Q: A lone tryptophan sits in a helix at the binding site of our target, the Staphylococcus protein vraC. How does the starting minibinder meet that surface?

The target is: MQYYLKDGEERRTVTFQESDVQKYCLLFNIEFNGHVPTLMCAKLWPEFEIYKSFVKETLILKETYIKEINKLVTNEEYSAILRKISEKIIKNIVKYRYSLEINKNNYKCIYIEQEFIEVKR

The starting binder is: RYEVQFRSRGLQPILVMRGYLDVVGISPGTTVSIIPAEDTEDSEGWYTINLTSDSPDFTEARARRIARRFERNVRRVYPDAKISARVRELPN

Computed backbone of the complex, before any changes:
Amino acid sequence: MQYYLKDGEERRTVTFQESDVQKYCLLFNIEFNGHVPTLMCAKLWPEFEIYKSFVKETLILKETYIKEINKLVTNEEYSAILRKISEKIIKNIVKYRYSLEINKNNYKCIYIEQEFIEVKR
Amino acid sequence: RYEVQFRSRGLQPILVMRGYLDVVGISPGTTVSIIPAEDTEDSEGWYTINLTSDSPDFTEARARRIARRFERNVRRVYPDAKISARVRELPN
């Protein structure tokens, strides 16, 4: 069983479809105004291969840091970059810190850092 | 302290957790856990999602309101999904 991760960084082109954003807004009682709610960007994490390798264990999300520089607009294309910042192993617990950066061309839009705690059996 | 516990199938767990944080707001003391279903044949595709916060604004009333509204909204927006929520007080 061999699995290769490229440098702890993964890049994707992403688009937030207006209908999906409207459903999110309805689900959480947020007024839809043509922009993507900042924390909806977390839906992107399961789309990255780095994240998929951890999904089968108990996962705890603890610390979240968010910086919104520019608002995201529905139906527009953005570049998303997921990076593993650090990993610390203590017995059956692994602490990860990841960053998610969303940009359009040369403009930074969203930056998120998330600490994950994975509890292995 | 209070915990909102969701048992769910047919929803993306991370979306539920992040949407919850949109409603509550980001807090240093907010913890979300995703627990995959137990190893039983009837638990296929189920997750338990626990949401808790140390914020004084996360009262019992707020937790119960979040639980009720979320169940209602999930059933309306995702009629094929399954969800139940409960609120419990955590020991100190």
């Amino acid at each position: 069983m061999q699995y290769y991760l490229k440098d702890g960084e993964e890049r994707r082109t992403v688009t937030f479809q207006e209908s999906d954003v409207q459903k999110y807004c309805l689900l959480f009682n947020i007024e839809f105004n043509g922009h993507v709610p900042t924390l909806m960007c977390a839906k992107l994490w399961p789309e990255f291969e780095i994240y998929k390798s951890f999904v089968k264990e108990t996962l705890i999300l603890k610390e979240t840091y968010i910086k919104e520089i520019n608002k995201l607009v529905t139906n527009e294309e953005y570049s998303a970059i997921l990076r593993k910042i650090s990993e610390k192993i203590i017995k059956n617990i692994v602490k990860y810190r990841y960053s998610l950066e969303i940009n359009k061309n040369n403009y930074k839009c969203i930056y998120i850092e998330q600490e994950f705690i994975e509890v292995k059996r | 302290r209070y915990e909102v516990q969701f048992r769910s199938r047919g929803l993306q767990p991370i979306l539920v957790m992040r949407g919850y944080l949109d409603v509550v707001g980001i807090s240093p003391g907010t913890t979300v856990s995703i627990i995959p279903a137990e190893d039983t044949e009837d638990s296929e595709g189920w997750y338990t999602i626990n949401l808790t916060s140390d914020s004084p604004d996360f009262t019992e009333a707020r937790a119960r309101r979040i639980a009720r509204r979320f169940e209602r909204n999930v059933r309306r927006v995702y009629p094929d999904a399954k969800i139940s929520a409960r609120v419990r007080e955590l020991p100190n």

A: The binder's first helix lies against that tryptophan, target W45, and nearby P46, A42 and L39. Its second strand forms backbone hydrogen bonds with target L59 and L61, and its second helix covers target K23, L26, L27 and F28. These structures and every effect on binding are computed predictions, not measurements. Each variant is made from, and compared with, the best design so far, called the parent.

Q: What do the binder replacements V16→H and V77→M do together?

A: The modelled interface deteriorates sharply. Binder V16, in the first helix, grazes target F28, while V77, in the second, rests on target K23 and L26. The variant has no reliable placement, and neither replacement can be singled out.

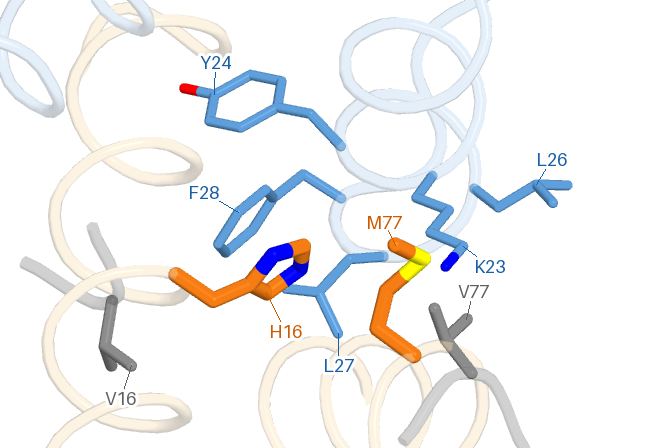
V16→H and V77→M overlaid on the parent's pose, with old side chains gray, new ones orange, and target residues including K23, L26 and F28 blue. Only one of the repeated predictions is pictured each time, with dashes for its possible hydrogen bonds; a bond that most other predictions lack is treated as absent in the text.

Q: What about Q12→D?

A: It is predicted to be neutral, so the parent stays. In a binder loop, Q12 touches target P46, whereas aspartate finds no steady partner. Binder I14 also loses contact with target W45, apparently at little cost.

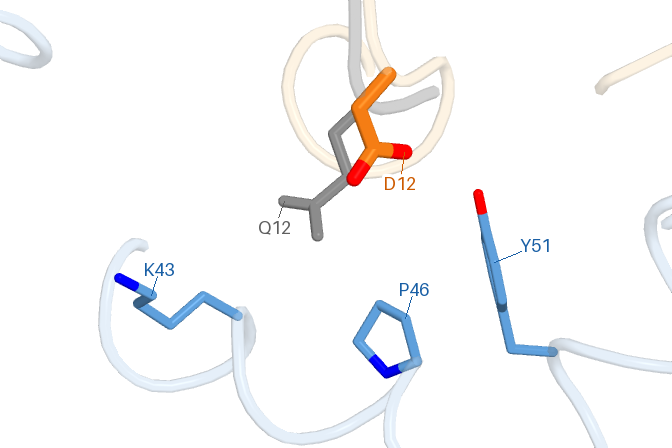
Q12→D beside target K43, P46 and Y51.

Q: And Q12→F with F70→M?

A: This pair is predicted to weaken binding greatly. Besides altering the loop beside target P46, it removes a second-helix ring that lies on target L27 and F28. Losing that hydrophobic cover may matter, but the variant's pose is uncertain and the effects are inseparable.

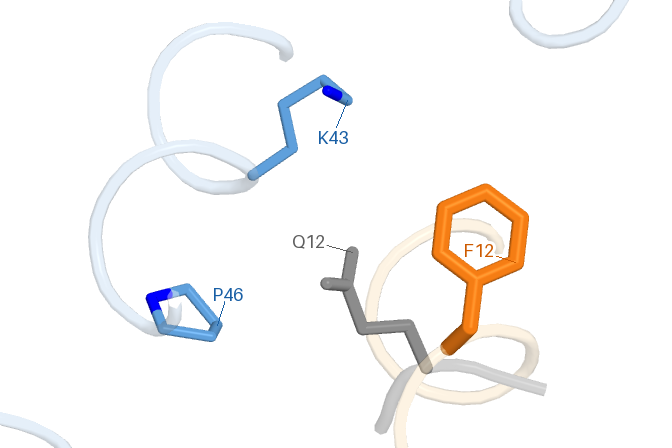
Q12→F overlaid on the parent's pose, near target K43 and P46.

Q: How does Y78→I fare?

A: The prediction is strongly deleterious, with no dependable binding arrangement. Y78, in a binder loop, only brushes target K23 and L27, so its contacts do not explain so large an effect.

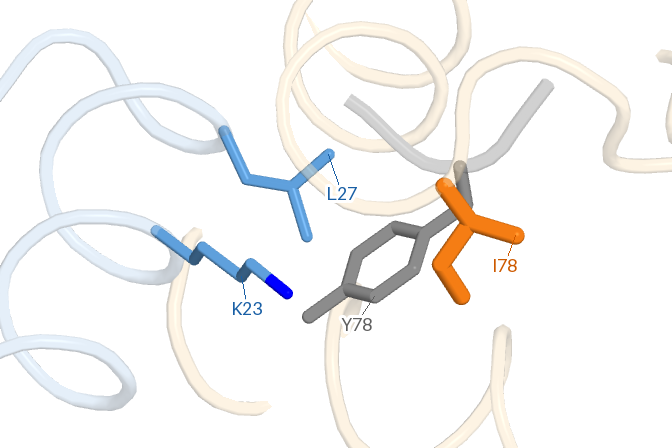
Y78→I overlaid on the parent's pose, near target K23 and L27.

Q: What happens with D22→W and V74→L?

A: Predicted binding becomes much weaker. First-helix D22 hydrogen-bonds to target Y24 and touches I30 and L39, while second-helix V74 meets target L27. Both replacements add bulk, so crowding is plausible, but there is no trustworthy pose to confirm it.

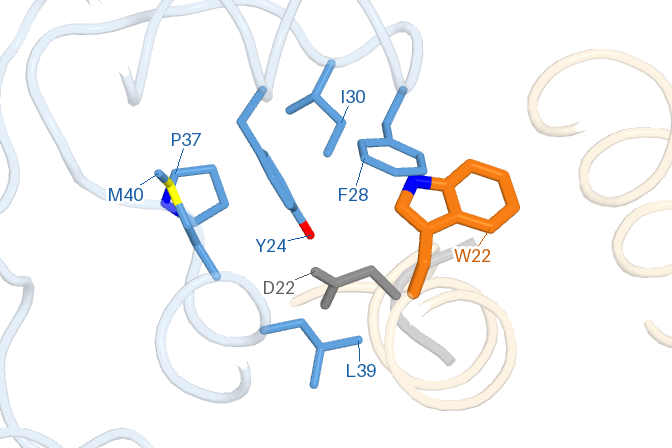
D22→W among target Y24, I30 and L39.

Q: What does I14→M do?

A: The modelled interface improves, and this variant becomes the parent. In the first helix, I14 contacts target W45 and P46, whereas M14 reaches target A42, W45, Y51 and F116. Methionine is longer, unbranched and flexible, which probably lets it settle among those aromatic rings.

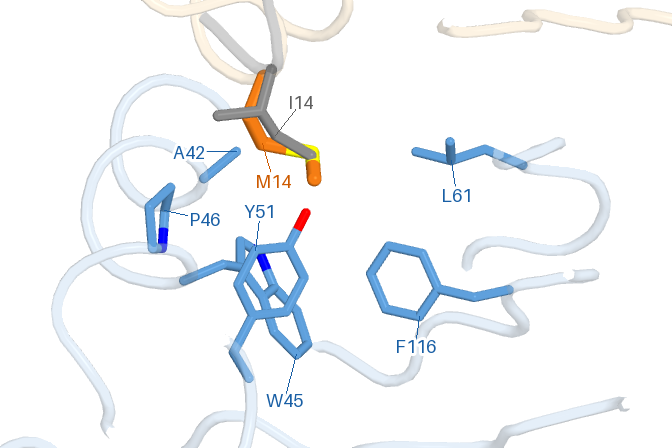
I14→M among target A42, W45, Y51 and F116.

Q: And V32→L, in the second strand?

A: Predicted binding is about the same, and V32 stays. Either residue pairs with target L61 through the backbone, a hydrogen bond that needs no particular side chain.

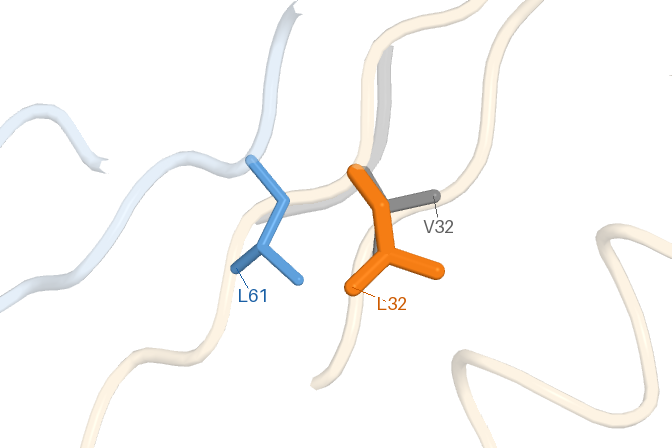
V32→L beside target L61.

Q: What about its neighbour, S33→F?

A: That is predicted to be highly deleterious. Binder S33 scarcely meets target L59 and I60, and with phenylalanine the binder cannot be placed with confidence. A rigid ring may fit poorly beside the paired strands.

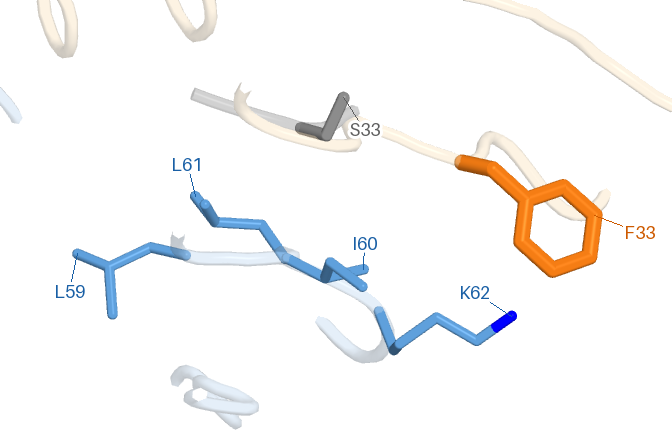
S33→F overlaid on the parent's pose, along target L59, I60 and L61.

Q: How about S33→L with I34→M?

A: The modelled interface deteriorates. Binder L33 now rests on target I60, and M34 adds packing against target L59 while keeping its backbone bond. However, binder M14 loses target W45 and binder R18 loses target L39, suggesting that the strand's gains come at the first helix's expense.

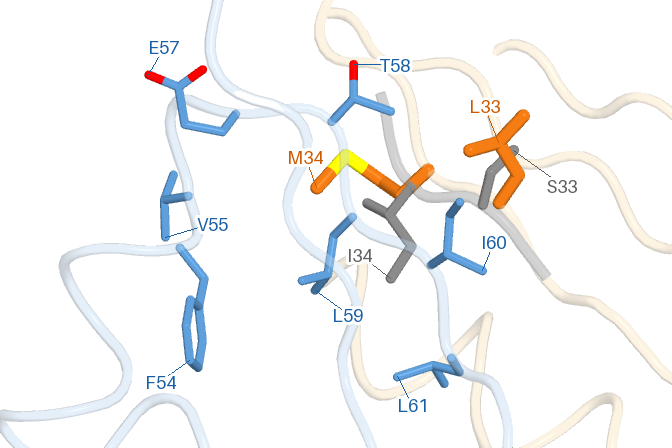
S33→L and I34→M beside target L59, I60 and L61.

Q: What comes of N73→M?

A: It is predicted to weaken binding severely, leaving no credible pose. Second-helix N73 touches target L27 and hydrogen-bonds to its backbone. Methionine's side chain cannot donate that bond, which may account for the loss.

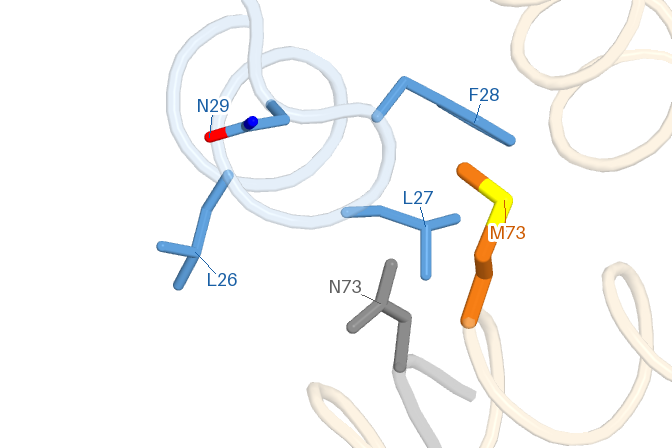
N73→M near target L26, L27, F28 and N29.

Q: And V77→I?

A: The modelled interface holds steady, so the parent is kept. Isoleucine preserves valine's contacts with target K23 and L26 and extends to L27, without evident benefit.

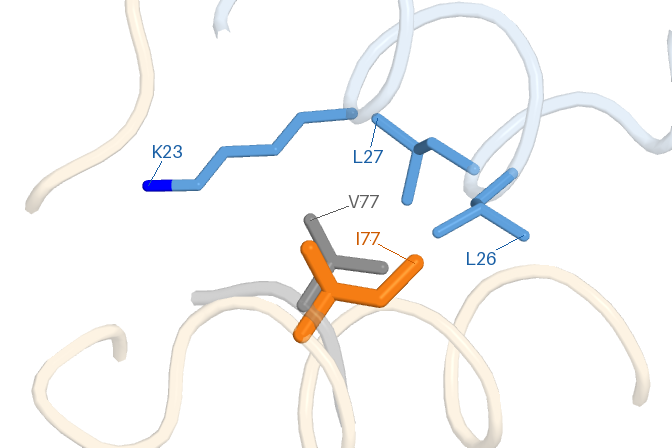
V77→I against target K23, L26 and L27.

Q: What is the effect of D22→G?

A: It is computed to be neutral, and D22 stays. Glycine gives up the hydrogen bond to target Y24 and the contact with I30, and only skims L39. The aspartate's interactions therefore seem to contribute little overall.

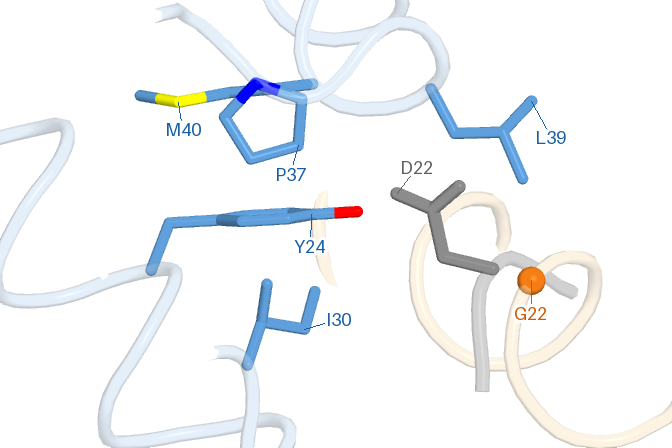
D22→G near target Y24, I30 and L39.

Q: What about S33→W with R76→V?

A: Here the modelled interface deteriorates greatly, and no reliable pose emerges. Tryptophan puts a large ring on the strand near target L59 and I60, while valine removes the hydrogen bond from second-helix R76 to the backbone of target L26. S33→F makes the ring a suspect, but either replacement could contribute.

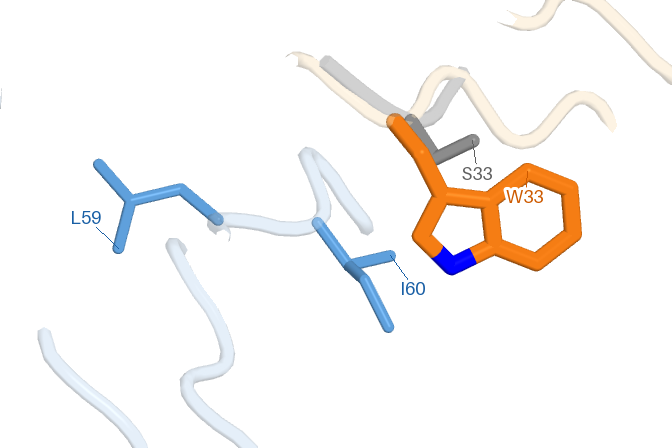
S33→W beside target L59 and I60.

Q: And S33→M alone?

A: Expected binding hardly changes, so serine remains. Methionine lies against target T58 and I60, where serine makes little contact. This position seems to tolerate a flexible chain better than a ring.

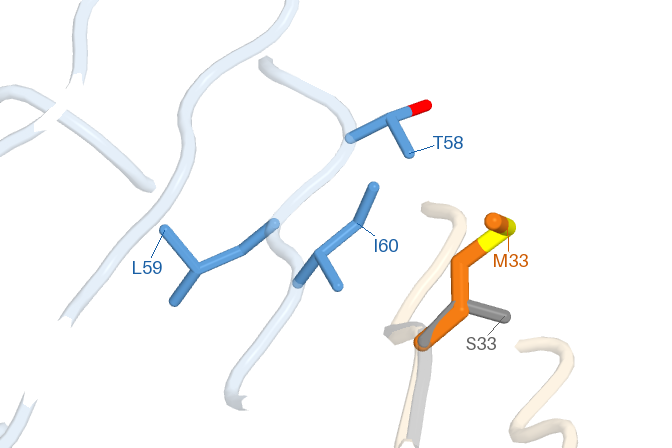
S33→M along target T58, L59 and I60.

Q: How do L21→F and N73→R fare?

A: Together they are predicted to be deleterious. First-helix F21 makes fuller contact with target L39, while binder R73 still touches target L27 but lacks the hydrogen bond to its backbone. Elsewhere, binder R18 trades target A42 for F28, binder Y78 gains target L27, and binder Q12 and M14 lose target P46 and F116, respectively. The missing bond echoes N73→M, though the cause is not isolated.

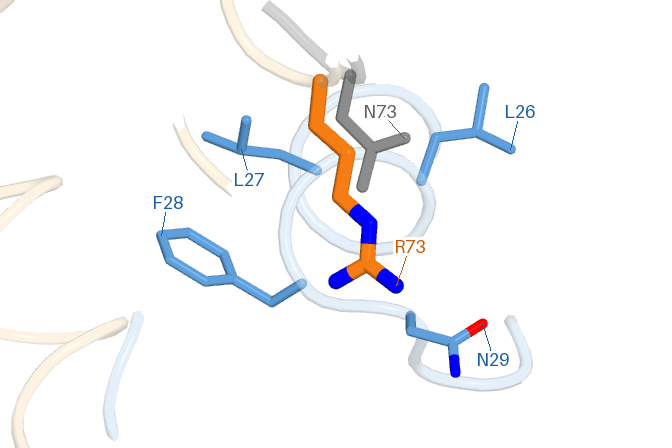
N73→R near target L26, L27, F28 and N29.

Q: What does R18→N do?

A: It is predicted to strengthen binding and joins M14 in the new parent. In the first helix, N18 keeps arginine's packing on target L39 and A42 and its hydrogen bond to Q114, but drops the one to T64. Binder L21 gains target T64, binder S33 gains target I60, and binder N73 bonds to the backbone of target L26, although binder M14 loses target A42. The shorter polar side chain may let the surrounding surfaces fit more closely.

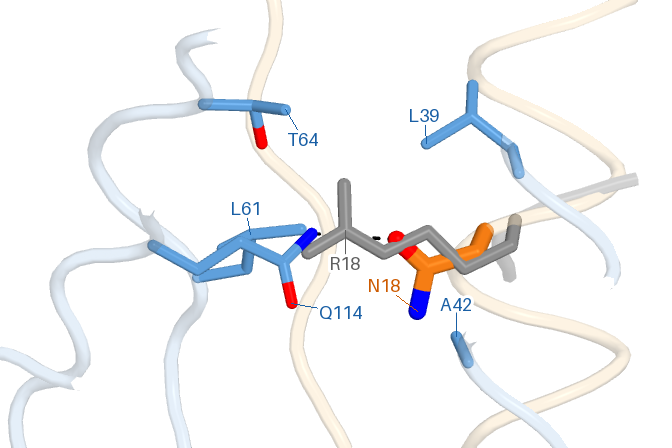
R18→N among target L39, A42, T64 and Q114.

Q: What does V77→I do on this parent?

A: Again the prediction is neutral, and valine is retained. The extra methyl group adds target L27 to the contacts with K23 and L26, so more contact need not mean a better design.

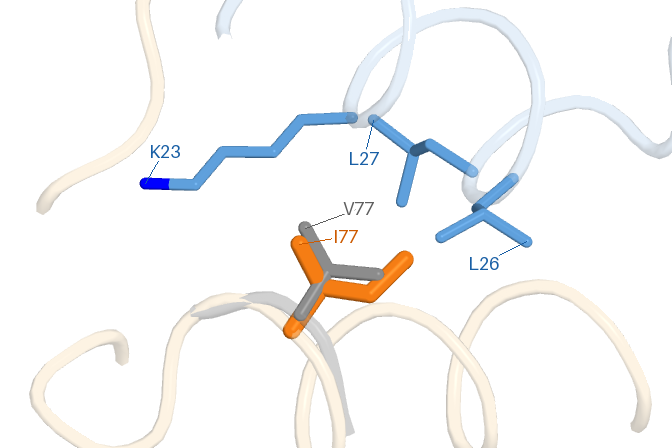
V77→I beside target K23, L26 and L27.

Q: And Y20→L with V32→L?

A: The modelled interface improves greatly, and both are carried forward. First-helix L20 rests on target F28 as tyrosine does, and binder L32 keeps the backbone bond to target L61. V32→L alone is neutral on an earlier parent, which points toward Y20→L or the combination. These unchanged contacts do not explain the gain.

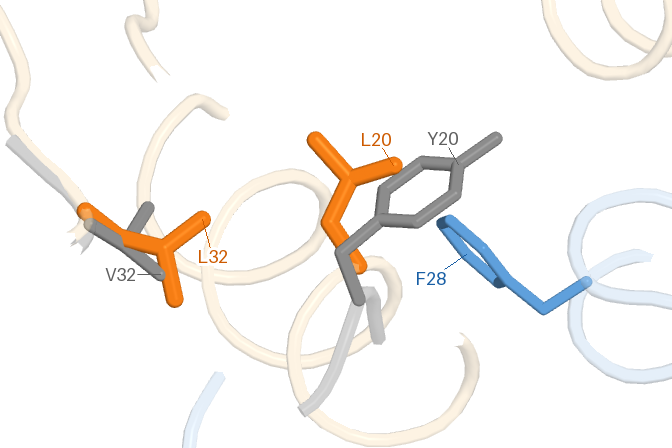
Y20→L and V32→L, shown with target F28.

Q: Which design is best overall?

A: The one carrying I14→M, R18→N, Y20→L and V32→L. Its interface is confidently modelled and is predicted to be far better than the starting one.

Its sequence is: RYEVQFRSRGLQPMLVMNGLLDVVGISPGTTLSIIPAEDTEDSEGWYTINLTSDSPDFTEARARRIARRFERNVRRVYPDAKISARVRELPN

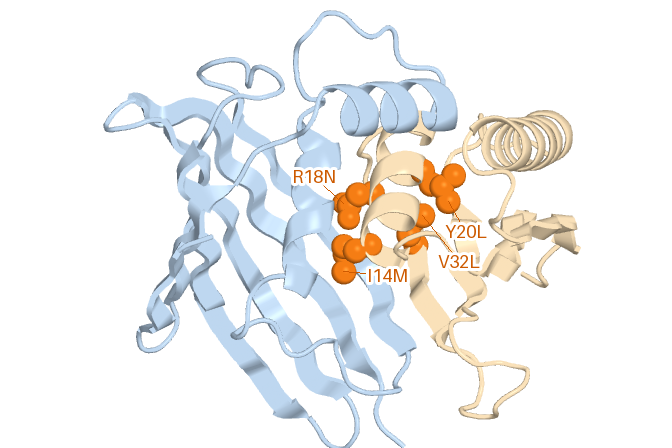
The whole final complex, with the target pale blue, the binder pale orange and the replaced side chains as orange spheres.

Q: So what does this target want from a binder?

A: On the binder's first helix, the predictions favor a flexible hydrophobic side chain at 14, reaching target W45, Y51 and F116, and a compact polar one at 18, bonding to target Q114. They also favor leucines at binder 20 and 32 together, with L20 against target F28.

The best model pairs the backbone of binder 32 and 34 with target L61 and L59. It covers the target's L27 patch with hydrophobic binder residues at 70, 74 and 77, while binder N73 bonds to the backbone there.

The predictions argue against an aromatic ring at binder 33, giving up N73, or exchanging Y78 for isoleucine. Binder positions 12 and 22 look more forgiving, at least toward aspartate and glycine, respectively.